The target was the UPF0248 protein SAMN04488696_0926 from the Stenosarchaea group.

Target sequence: MSTAIRSKHPRDILNELKWKDGLDINECNIEYIHRGAPGNTKRISGDNIVDIGHSFFTLVPDTMIPYHRILKIRYKGETIYVKP

Starting minibinder sequence: NPIKISKKTEREVLKEIIKQGKKAEKKGKKKTLALDFYDLDGNVISLEVAFSFDENGKLILTFKFYAGDALILEFSMPFSELIQ

Structure prediction before any mutation:
């Protein structure tokens, strides 16, 4: 994994984790802005993602969230994305 | 109405809400949509739209607007009134 990951858009990272051989989206954790939660953030495992759309990713059961809410993505404990 | 936004922003936000409302209506399933936009002062406003069905099967939208962490406006209306 590259340690200089901030050049990739979250949608592209999530698609790569889901579809590329040797990667497993279930091994990622996503931190995102969630209004009303403690600290206005929430952390979820990538297995909660049920769709990776053009403008939104969708969390189980059916919550559509825009990509710019993603603050950090970790893969197997390593940070691969941090929102600039 | 305490939230001041441009006509362009209003049209773009409403377009997405109507699109998702039509999908929810077609499928008969509730869903949630998160959106972020700027007010006229350049502040980020977060909007959560919950699409749900009342006891008669009528699609009802519940809007929650946040300025940062603070819920600043909340109301519900039928989808049919939104698209009139």
């Amino acid at each position: 994994m590259s340690t200089a990951i901030r050049s990739k858009h979250p949608r592209d990272i999530l698609n790569e984790l889901k579809w590329k051989d040797g990667l497993d989206i279930n091994e990622c954790n996503i931190e995102y802005i969630h209004r009303g939660a403690p600290g206005n953030t929430k952390r979820i495992s990538g297995d909660n993602i049920v769709d990776i759309g053009h403008s939104f990713f969708t969390l189980v059961p059916d919550t559509m969230i825009p990509y710019h809410r993603i603050l950090k993505i970790r893969y197997k404990g390593e940070t691969i994305y941090v929102k600039p | 109405n305490p939230i001041k936004i441009s006509k362009k922003t209003e049209r773009e936000v409403l377009k997405e809400i109507i699109k998702q409302g039509k999908k929810a209506e077609k499928k008969g399933k509730k869903k949630t949509l998160a959106l972020d936009f700027y007010d006229l002062d350049g502040n980020v406003i977060s909007l959560e739209v919950a699409f749900s069905f009342d006891e008669n099967g009528k699609l009802i939208l519940t809007f929650k607007f946040y300025a940062g962490d603070a819920l600043i406006l909340e109301f519900s209306m039928p989808f049919s009134e939104l698209i009139q």

All structures and changes in binding described here were predicted by computation, and none was measured.

## Design 1: Ala34→Leu

Ala34, in the binder's first strand, formed a backbone hydrogen bond with target Met64 but made no side-chain contact. Replacing it with leucine was predicted to strengthen binding greatly, and this design became the parent. Leu34 kept the backbone bond and lay against target Thr63, Ile65 and Arg69, although binder Ser46 lost its packing against target Arg35. A medium-sized aliphatic side chain probably filled space beside the paired strands that alanine could not reach.

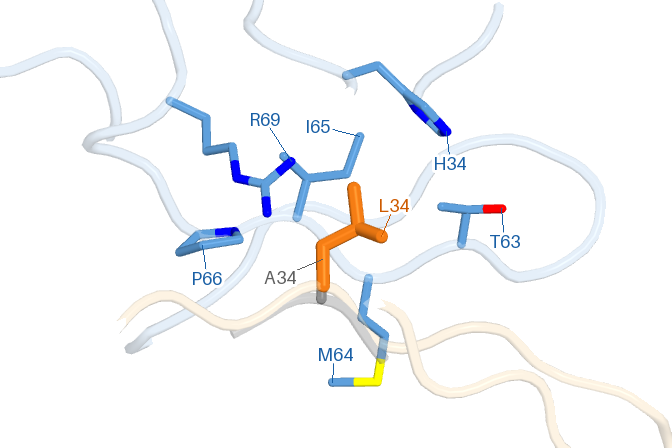
Ala34→Leu near target Thr63, Met64, Ile65 and Arg69, with the old side chain in gray, the new one in orange and target residues in blue. Here and below, any dashes link polar atoms that lie close in one sampled model; the text follows the consensus of the predictions, so the two can differ.

## Design 2: Glu48→Asp/Tyr66→Asn

Glu48, in the binder's second strand, only grazed target His34 and Arg35, while Tyr66, in the third, rested against target Arg35 and Gly36. By the model, the double mutant was far less likely to bind than the parent and was set aside. Asp48 gained a salt bridge to target Arg69, and Asn66 still touched Arg35 but not Gly36. Binder Asp69 lost its salt bridge to Arg35. Poorer contact with this target loop may have outweighed the new charge pairing, though the mutations were not separated.

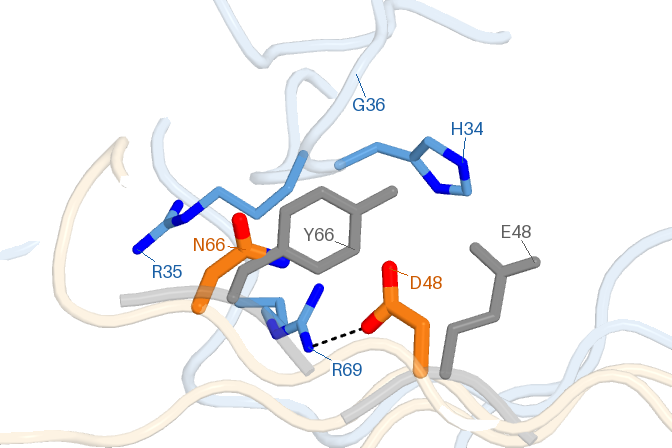
Glu48→Asp/Tyr66→Asn with target His34, Arg35, Gly36 and Arg69.

## Design 3: Lys31→Leu

Binder Lys31 lay against target Asp62 near the beginning of the first strand. Leucine here left predicted binding essentially unchanged, and the parent was retained. Leu31 made only glancing contact with target Asp62 and Met64, which suggested that the lysine's contact had contributed little.

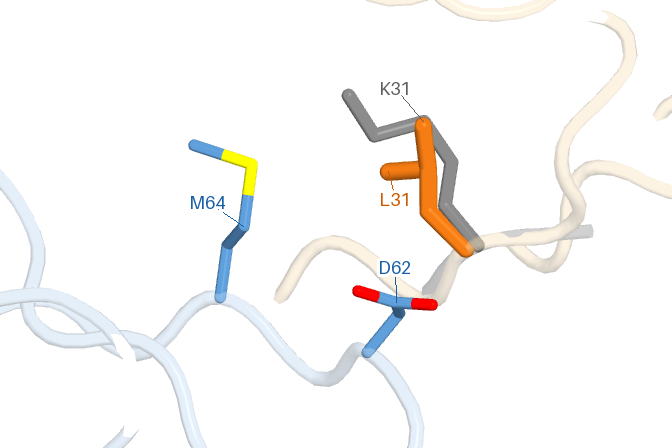
Lys31→Leu beside target Asp62 and Met64.

## Design 4: Ile17→Thr/Leu34→Ala

Ile17, in the binder's first helix, had no consistent contact with the target, whereas Leu34 touched target Thr63, Ile65 and Arg69. Together the mutations were predicted to weaken binding severely and were not kept. The model could no longer place the binder reliably. Undoing the gain of design 1 was a plausible cause, although a polar residue at position 17 might also have disturbed the binder's fold.

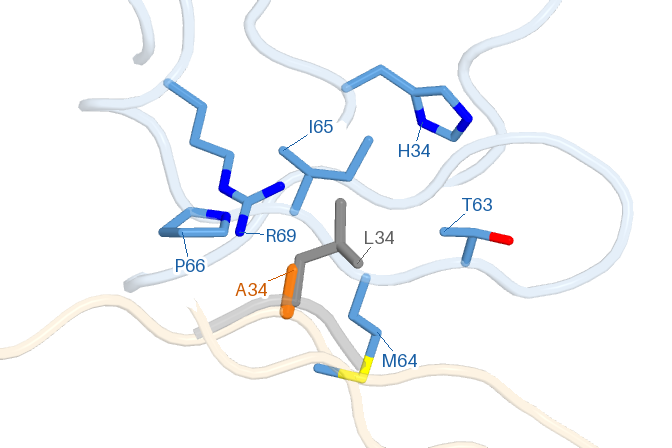
Leu34→Ala with target Thr63, Met64, Ile65 and Arg69.

## Design 5: Lys31→Leu/Leu34→Gly

Both mutations fell in the binder's first strand, where Lys31 met target Asp62 and Leu34 met target Thr63, Ile65 and Arg69. The model rated this design much less likely to bind, and it was dropped. No dependable bound arrangement emerged. Because Lys31→Leu alone had been neutral, glycine was the likely cause: it offers no side chain for packing, and its flexibility tends to destabilize a β-strand.

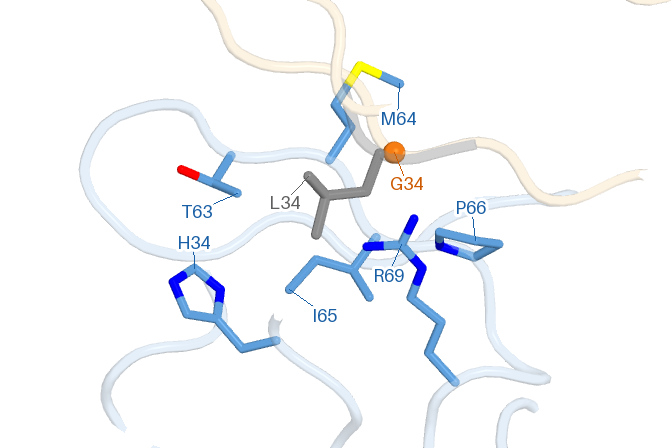
Leu34→Gly near target Thr63, Met64, Ile65 and Arg69.

## Design 6: Tyr66→Asp

In the parent, binder Tyr66 sat against Arg35 and Gly36 of the target loop. A large weakening of binding was predicted for aspartate, so tyrosine stayed. Asp66 made no lasting target contact, and the backbone hydrogen bond from binder Gly68 to Arg35 disappeared. Binder Thr32 and Leu34 also lost contact with target Thr63 and Ile65, respectively. The arginine seemed to need a broad surface to lie on at this position, which a short side chain could not supply even with a complementary charge.

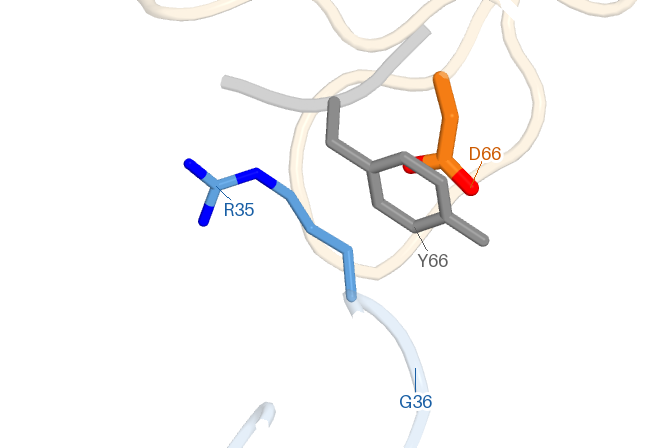
Tyr66→Asp beside target Arg35 and Gly36.

## Design 7: Leu34→Tyr/Asp69→Asn

Binder Leu34 contacted target Thr63, Ile65 and Arg69. Asp69, in a binder loop, formed a salt bridge with target Arg35 and both touched and hydrogen-bonded to target Asn40. Changing the pair made binding far less likely in the model, and design 1 remained the parent.

Tyr34 reached the same residues as leucine, while Asn69 kept the Asn40 contacts and replaced the salt bridge with a hydrogen bond. These modest differences did not clearly explain so large a loss. The bulky ring may have fitted poorly, but its effect was not isolated.

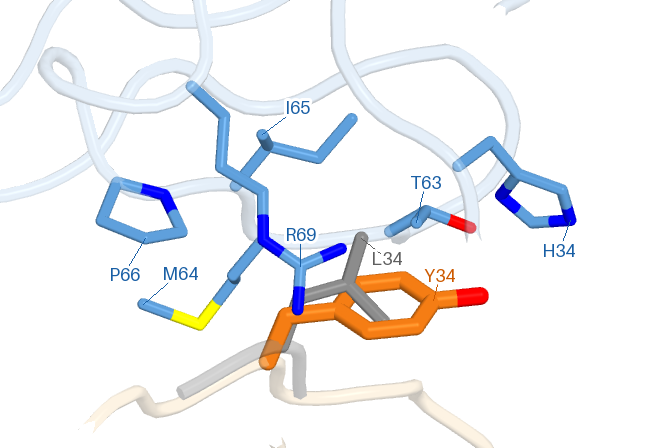
Leu34→Tyr with target Thr63, Met64, Ile65 and Arg69.

## Design 8: Thr32→Asn

Thr32 paired the binder's first strand with the target through backbone hydrogen bonds to Asp62 and Met64, and it also touched target Thr63. Asparagine was predicted to weaken binding and was not adopted. Asn32 preserved those contacts and added a hydrogen bond to Thr63, while binder Leu34 lost its contact with that residue. The extra bond probably did not make up for removing a β-branched residue, a type that favors an extended backbone.

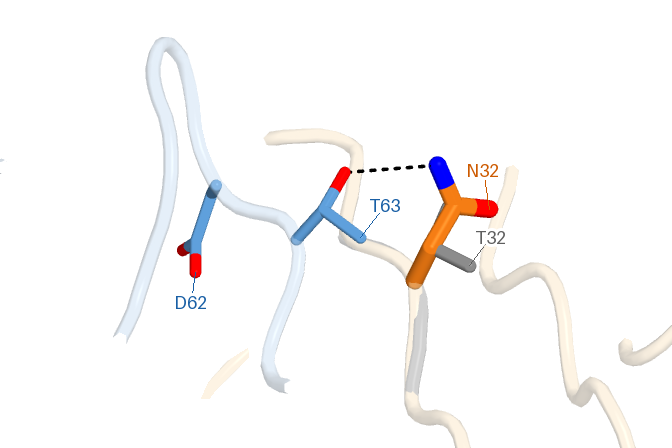
Thr32→Asn next to target Asp62 and Thr63.

## Design 9: Lys31→Phe/Glu48→Gln

Binder Lys31 rested on target Asp62, and binder Glu48 lay at the fringe of target His34 and Arg35. With both replaced, the design was much less likely to bind, by the model, and was discarded. Its position on the target was too uncertain for contacts to explain the loss. An aromatic ring at position 31 may have been hard to accommodate, or the charge of Glu48 may have mattered near the target's arginines despite little direct contact.

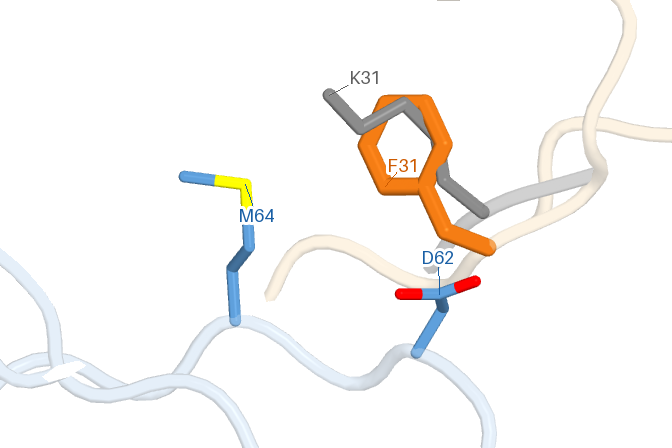
Lys31→Phe beside target Asp62 and Met64.

## Design 10: Ser46→Gly/Asp69→Asn

Ser46, in the binder's second strand, hydrogen-bonded to target Arg35. Binder Asp69 formed a salt bridge with the same arginine and a hydrogen bond with target Asn40. The combination was predicted to strengthen binding, and it became the new parent, carrying Leu34 with it.

Gly46 only brushed target Arg35 and Arg69, and Asn69 retained just the packing against Asn40. However, binder Asp36 gained a salt bridge to Arg35. Removing the arginine's former partners may have freed it to pair with Asp36, although neither mutation could be credited alone.

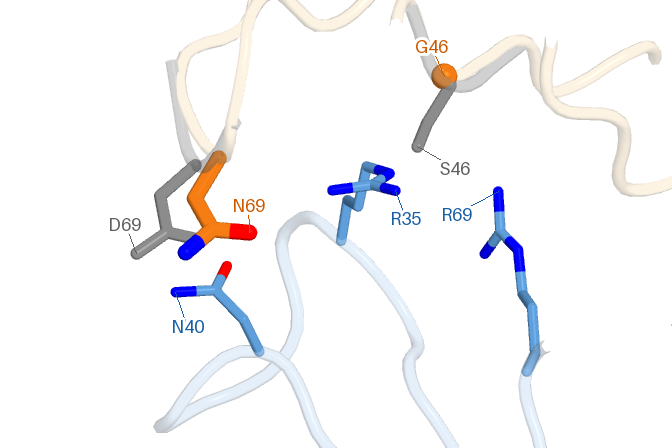
Ser46→Gly/Asp69→Asn with target Arg35, Asn40 and Arg69.

## Design 11: Leu33→Lys

Leu33, in the binder's first strand, nestled against target Phe56 and Met64. Lysine sharply weakened predicted binding and was not carried forward. Lys33 still reached Met64 but not Phe56, and binder Glu16 and Leu35 lost contact with Phe56 as well. The backbone hydrogen bond between Leu35 and target Arg69 also vanished. Introducing a charge into this hydrophobic cluster probably disrupted the packing around it.

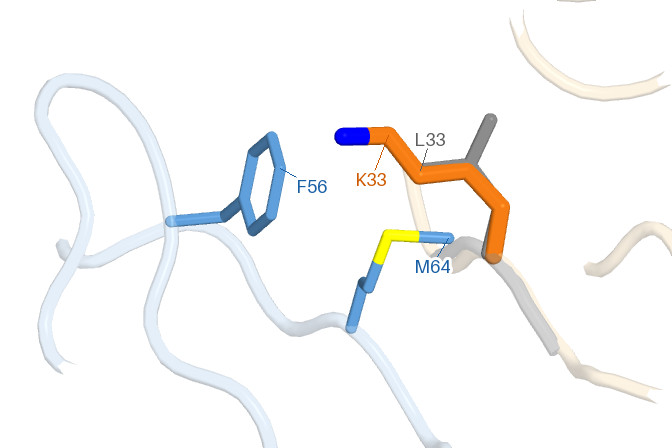
Leu33→Lys near target Phe56 and Met64.

## Design 12: Asp36→Val/Glu48→Lys

Asp36, in the binder's first strand, formed salt bridges with target Arg35 and Arg69 and lay hydrogen-bonded against target His68. Binder Glu48 had only marginal contact with target His34 and Arg35. The model judged the variant far less likely to bind, leaving the parent in place, and gave no trustworthy picture of the complex. Both mutations removed negative charge facing a basic surface, and lysine added positive charge, so either could have contributed.

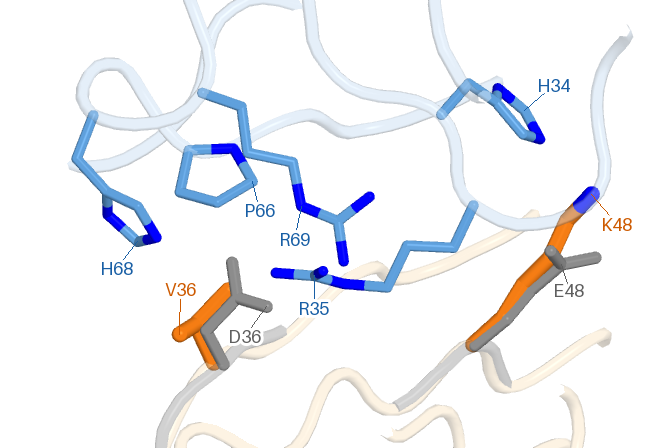
Asp36→Val/Glu48→Lys laid onto the parent's pose, with target His34, Arg35, His68 and Arg69.

## Design 13: Asp36→Gln

This mutation altered only binder Asp36, the partner of target Arg35, His68 and Arg69. Binding was predicted to weaken greatly, and aspartate was retained. The binder had no well-defined placement on the target. Glutamine can form hydrogen bonds but is longer and uncharged, so the site appeared to depend on the charge of aspartate, its short reach, or both.

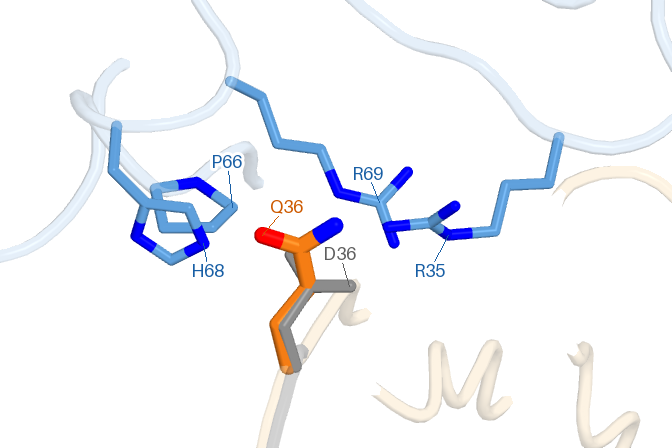
Asp36→Gln superimposed on the parent's pose, with target Arg35, His68 and Arg69.

## Design 14: Gly68→Gln/Asn69→His

In the binder loop after the third strand, the backbone of Gly68 hydrogen-bonded to target Arg35, and Asn69 leaned on target Asn40. The double mutant was about as likely to bind as the parent, by the model, and did not replace it. Gln68 made no persistent target contact, while His69 kept the Asn40 packing and gained a hydrogen bond to Arg35. The new link to the arginine may simply have offset the lost one.

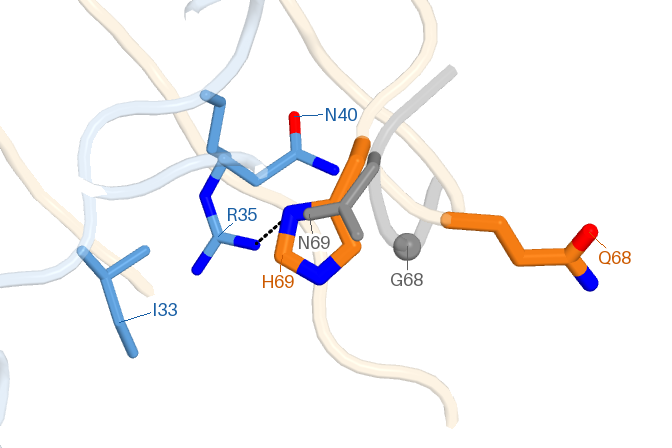
Gly68→Gln/Asn69→His with target Ile33, Arg35 and Asn40.

## Design 15: Gln20→Thr/Asp36→Tyr

Gln20, in the binder's first helix, touched target Met64, and binder Asp36 engaged target Arg35, His68 and Arg69. The prediction was for much weaker binding, and neither mutation was kept. The model did not settle on a bound structure. In line with design 13, exchanging the small carboxylate for a large neutral ring could have sufficed, leaving the effect of Thr20 unknown.

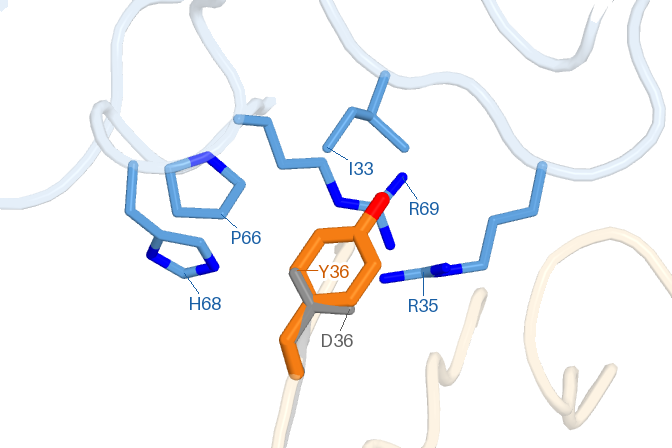
Asp36→Tyr laid onto the parent's pose, with target Arg35, Pro66, His68 and Arg69.

## Design 16: Lys30→Pro/Thr32→Ile

Lys30, in the loop leading into the binder's first strand, lightly touched target Asp62. Binder Thr32 made backbone hydrogen bonds with target Asp62 and Met64 and lay against Thr63. By the model, this design was more likely to bind, and it succeeded design 10 as the parent.

Pro30 and Ile32 made the same contacts as the residues they replaced, and binder Leu34 lost its contact with Thr63, so the contacts did not account for the gain. Proline may have stiffened the entry to the strand, and isoleucine may have offered more nonpolar surface while preserving β-branching. Their contributions were not separated.

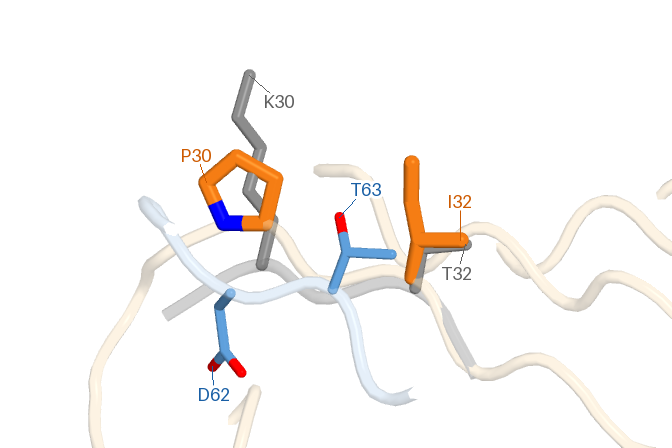
Lys30→Pro/Thr32→Ile beside target Asp62 and Thr63.

## Design 17: Leu34→Ala/Ser52→Glu

Binder Leu34 now lay against target Ile65 and Arg69, while Ser52, in the second strand, had no regular target contact. These mutations were predicted to weaken binding, and the parent stood. Ala34 kept only the backbone bond to target Met64, and Glu52 did not engage the target. Lost leucine packing was the likelier cause, consistent with design 1.

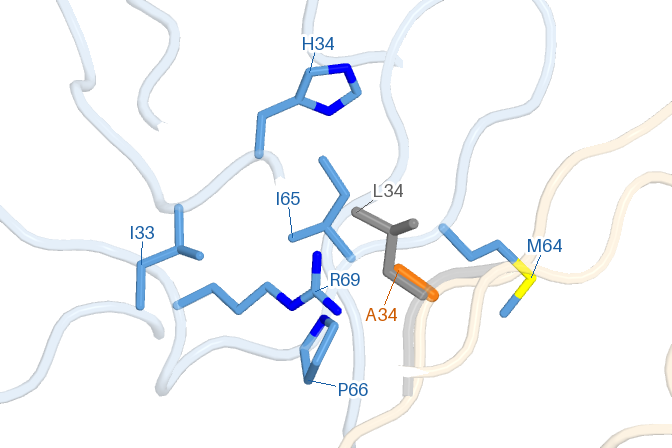
Leu34→Ala near target Met64, Ile65 and Arg69.

## Design 18: Tyr66→Glu

Tyr66, in the binder's third strand, supported target Arg35 in this parent. With glutamate there, the model found binding far less likely, and the mutation was rejected. Glu66 still touched Arg35 but formed no salt bridge, and binder Leu35 lost its backbone hydrogen bond to target Arg69. As with aspartate, a negative charge seemed a poor substitute for an aromatic face beside this arginine.

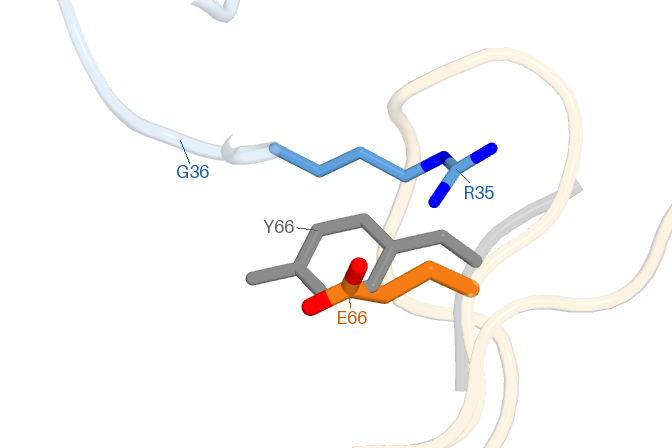
Tyr66→Glu next to target Arg35 and Gly36.

## Design 19: Gln20→Leu/Leu34→Asp

Binder Gln20 contacted target Met64 from the helix, and binder Leu34 contacted target Ile65 and Arg69 from the first strand. Replacing both was predicted to weaken binding drastically, so the parent was unchanged. No reliable complex was obtained. Aspartate was probably ill suited to the nonpolar surface of Ile65, even with Arg69 nearby, although an effect of Leu20 could not be excluded.

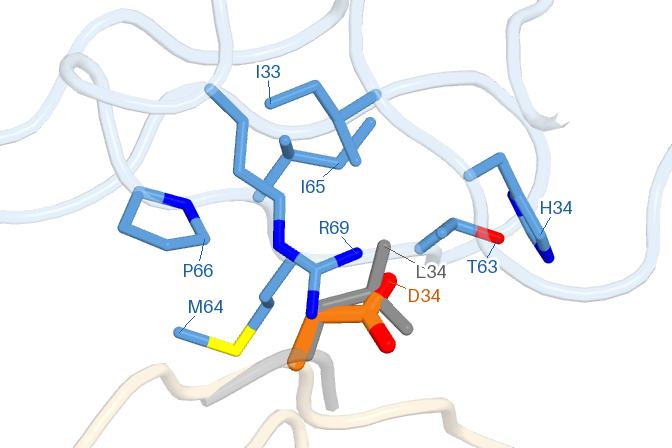
Leu34→Asp superimposed on the parent's pose, with target Thr63, Met64, Ile65 and Arg69.

## The final design and the target's preferences

Design 16 ranked highest in the series and was far more likely to bind than the starting design, by the model. It carried Lys30→Pro/Thr32→Ile/Ala34→Leu/Ser46→Gly/Asp69→Asn, and its interface was predicted with confidence.

Final minibinder sequence: NPIKISKKTEREVLKEIIKQGKKAEKKGKPKILLLDFYDLDGNVIGLEVAFSFDENGKLILTFKFYAGNALILEFSMPFSELIQ

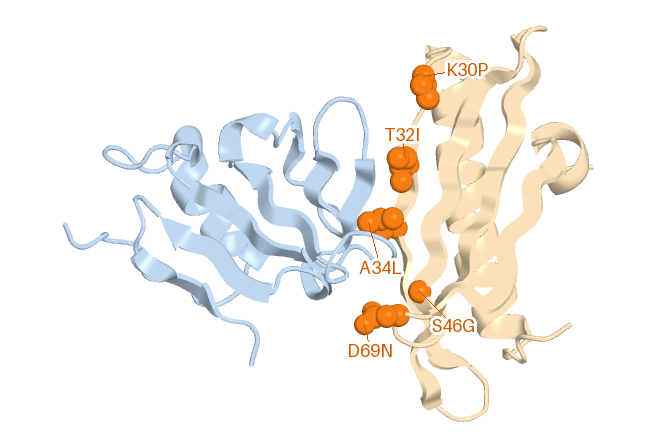
The final complex, with the target in pale blue, the binder in pale orange and the side chains that differ from the start as orange spheres.

The predictions favored a binder whose first strand paired with the target backbone at Asp62 and Met64 and carried hydrophobic side chains. Binder position 32 did best with a β-branched residue. Leu33, together with Leu35 and the helix residues Glu16 and Gln20, covered target Phe56 and Met64. Leucine at position 34, against target Ile65 and Arg69, gave the clearest gain from a single mutation.

For the target's basic patch, the model favored aspartate at binder position 36, engaging Arg35, His68 and Arg69, and the aromatic ring of Tyr66 against Arg35. The binder pairs Gly46 with Asn69 and Pro30 with Ile32 were beneficial, but the evidence applied only to each combination. Leucine was tolerated at position 31, as were glutamine and histidine together at 68 and 69.

The predictions argued against asparagine at binder position 32, lysine at 33, neutral replacements for Asp36 and acidic or small polar replacements for Tyr66. Designs with tiny, acidic or aromatic residues at 34 also fared poorly, as did all those that changed Glu48, although each of these variants carried a second mutation. Overall, preserving strand pairing, hydrophobic packing and a well-placed carboxylate was favored over adding further hydrogen bonds or charges.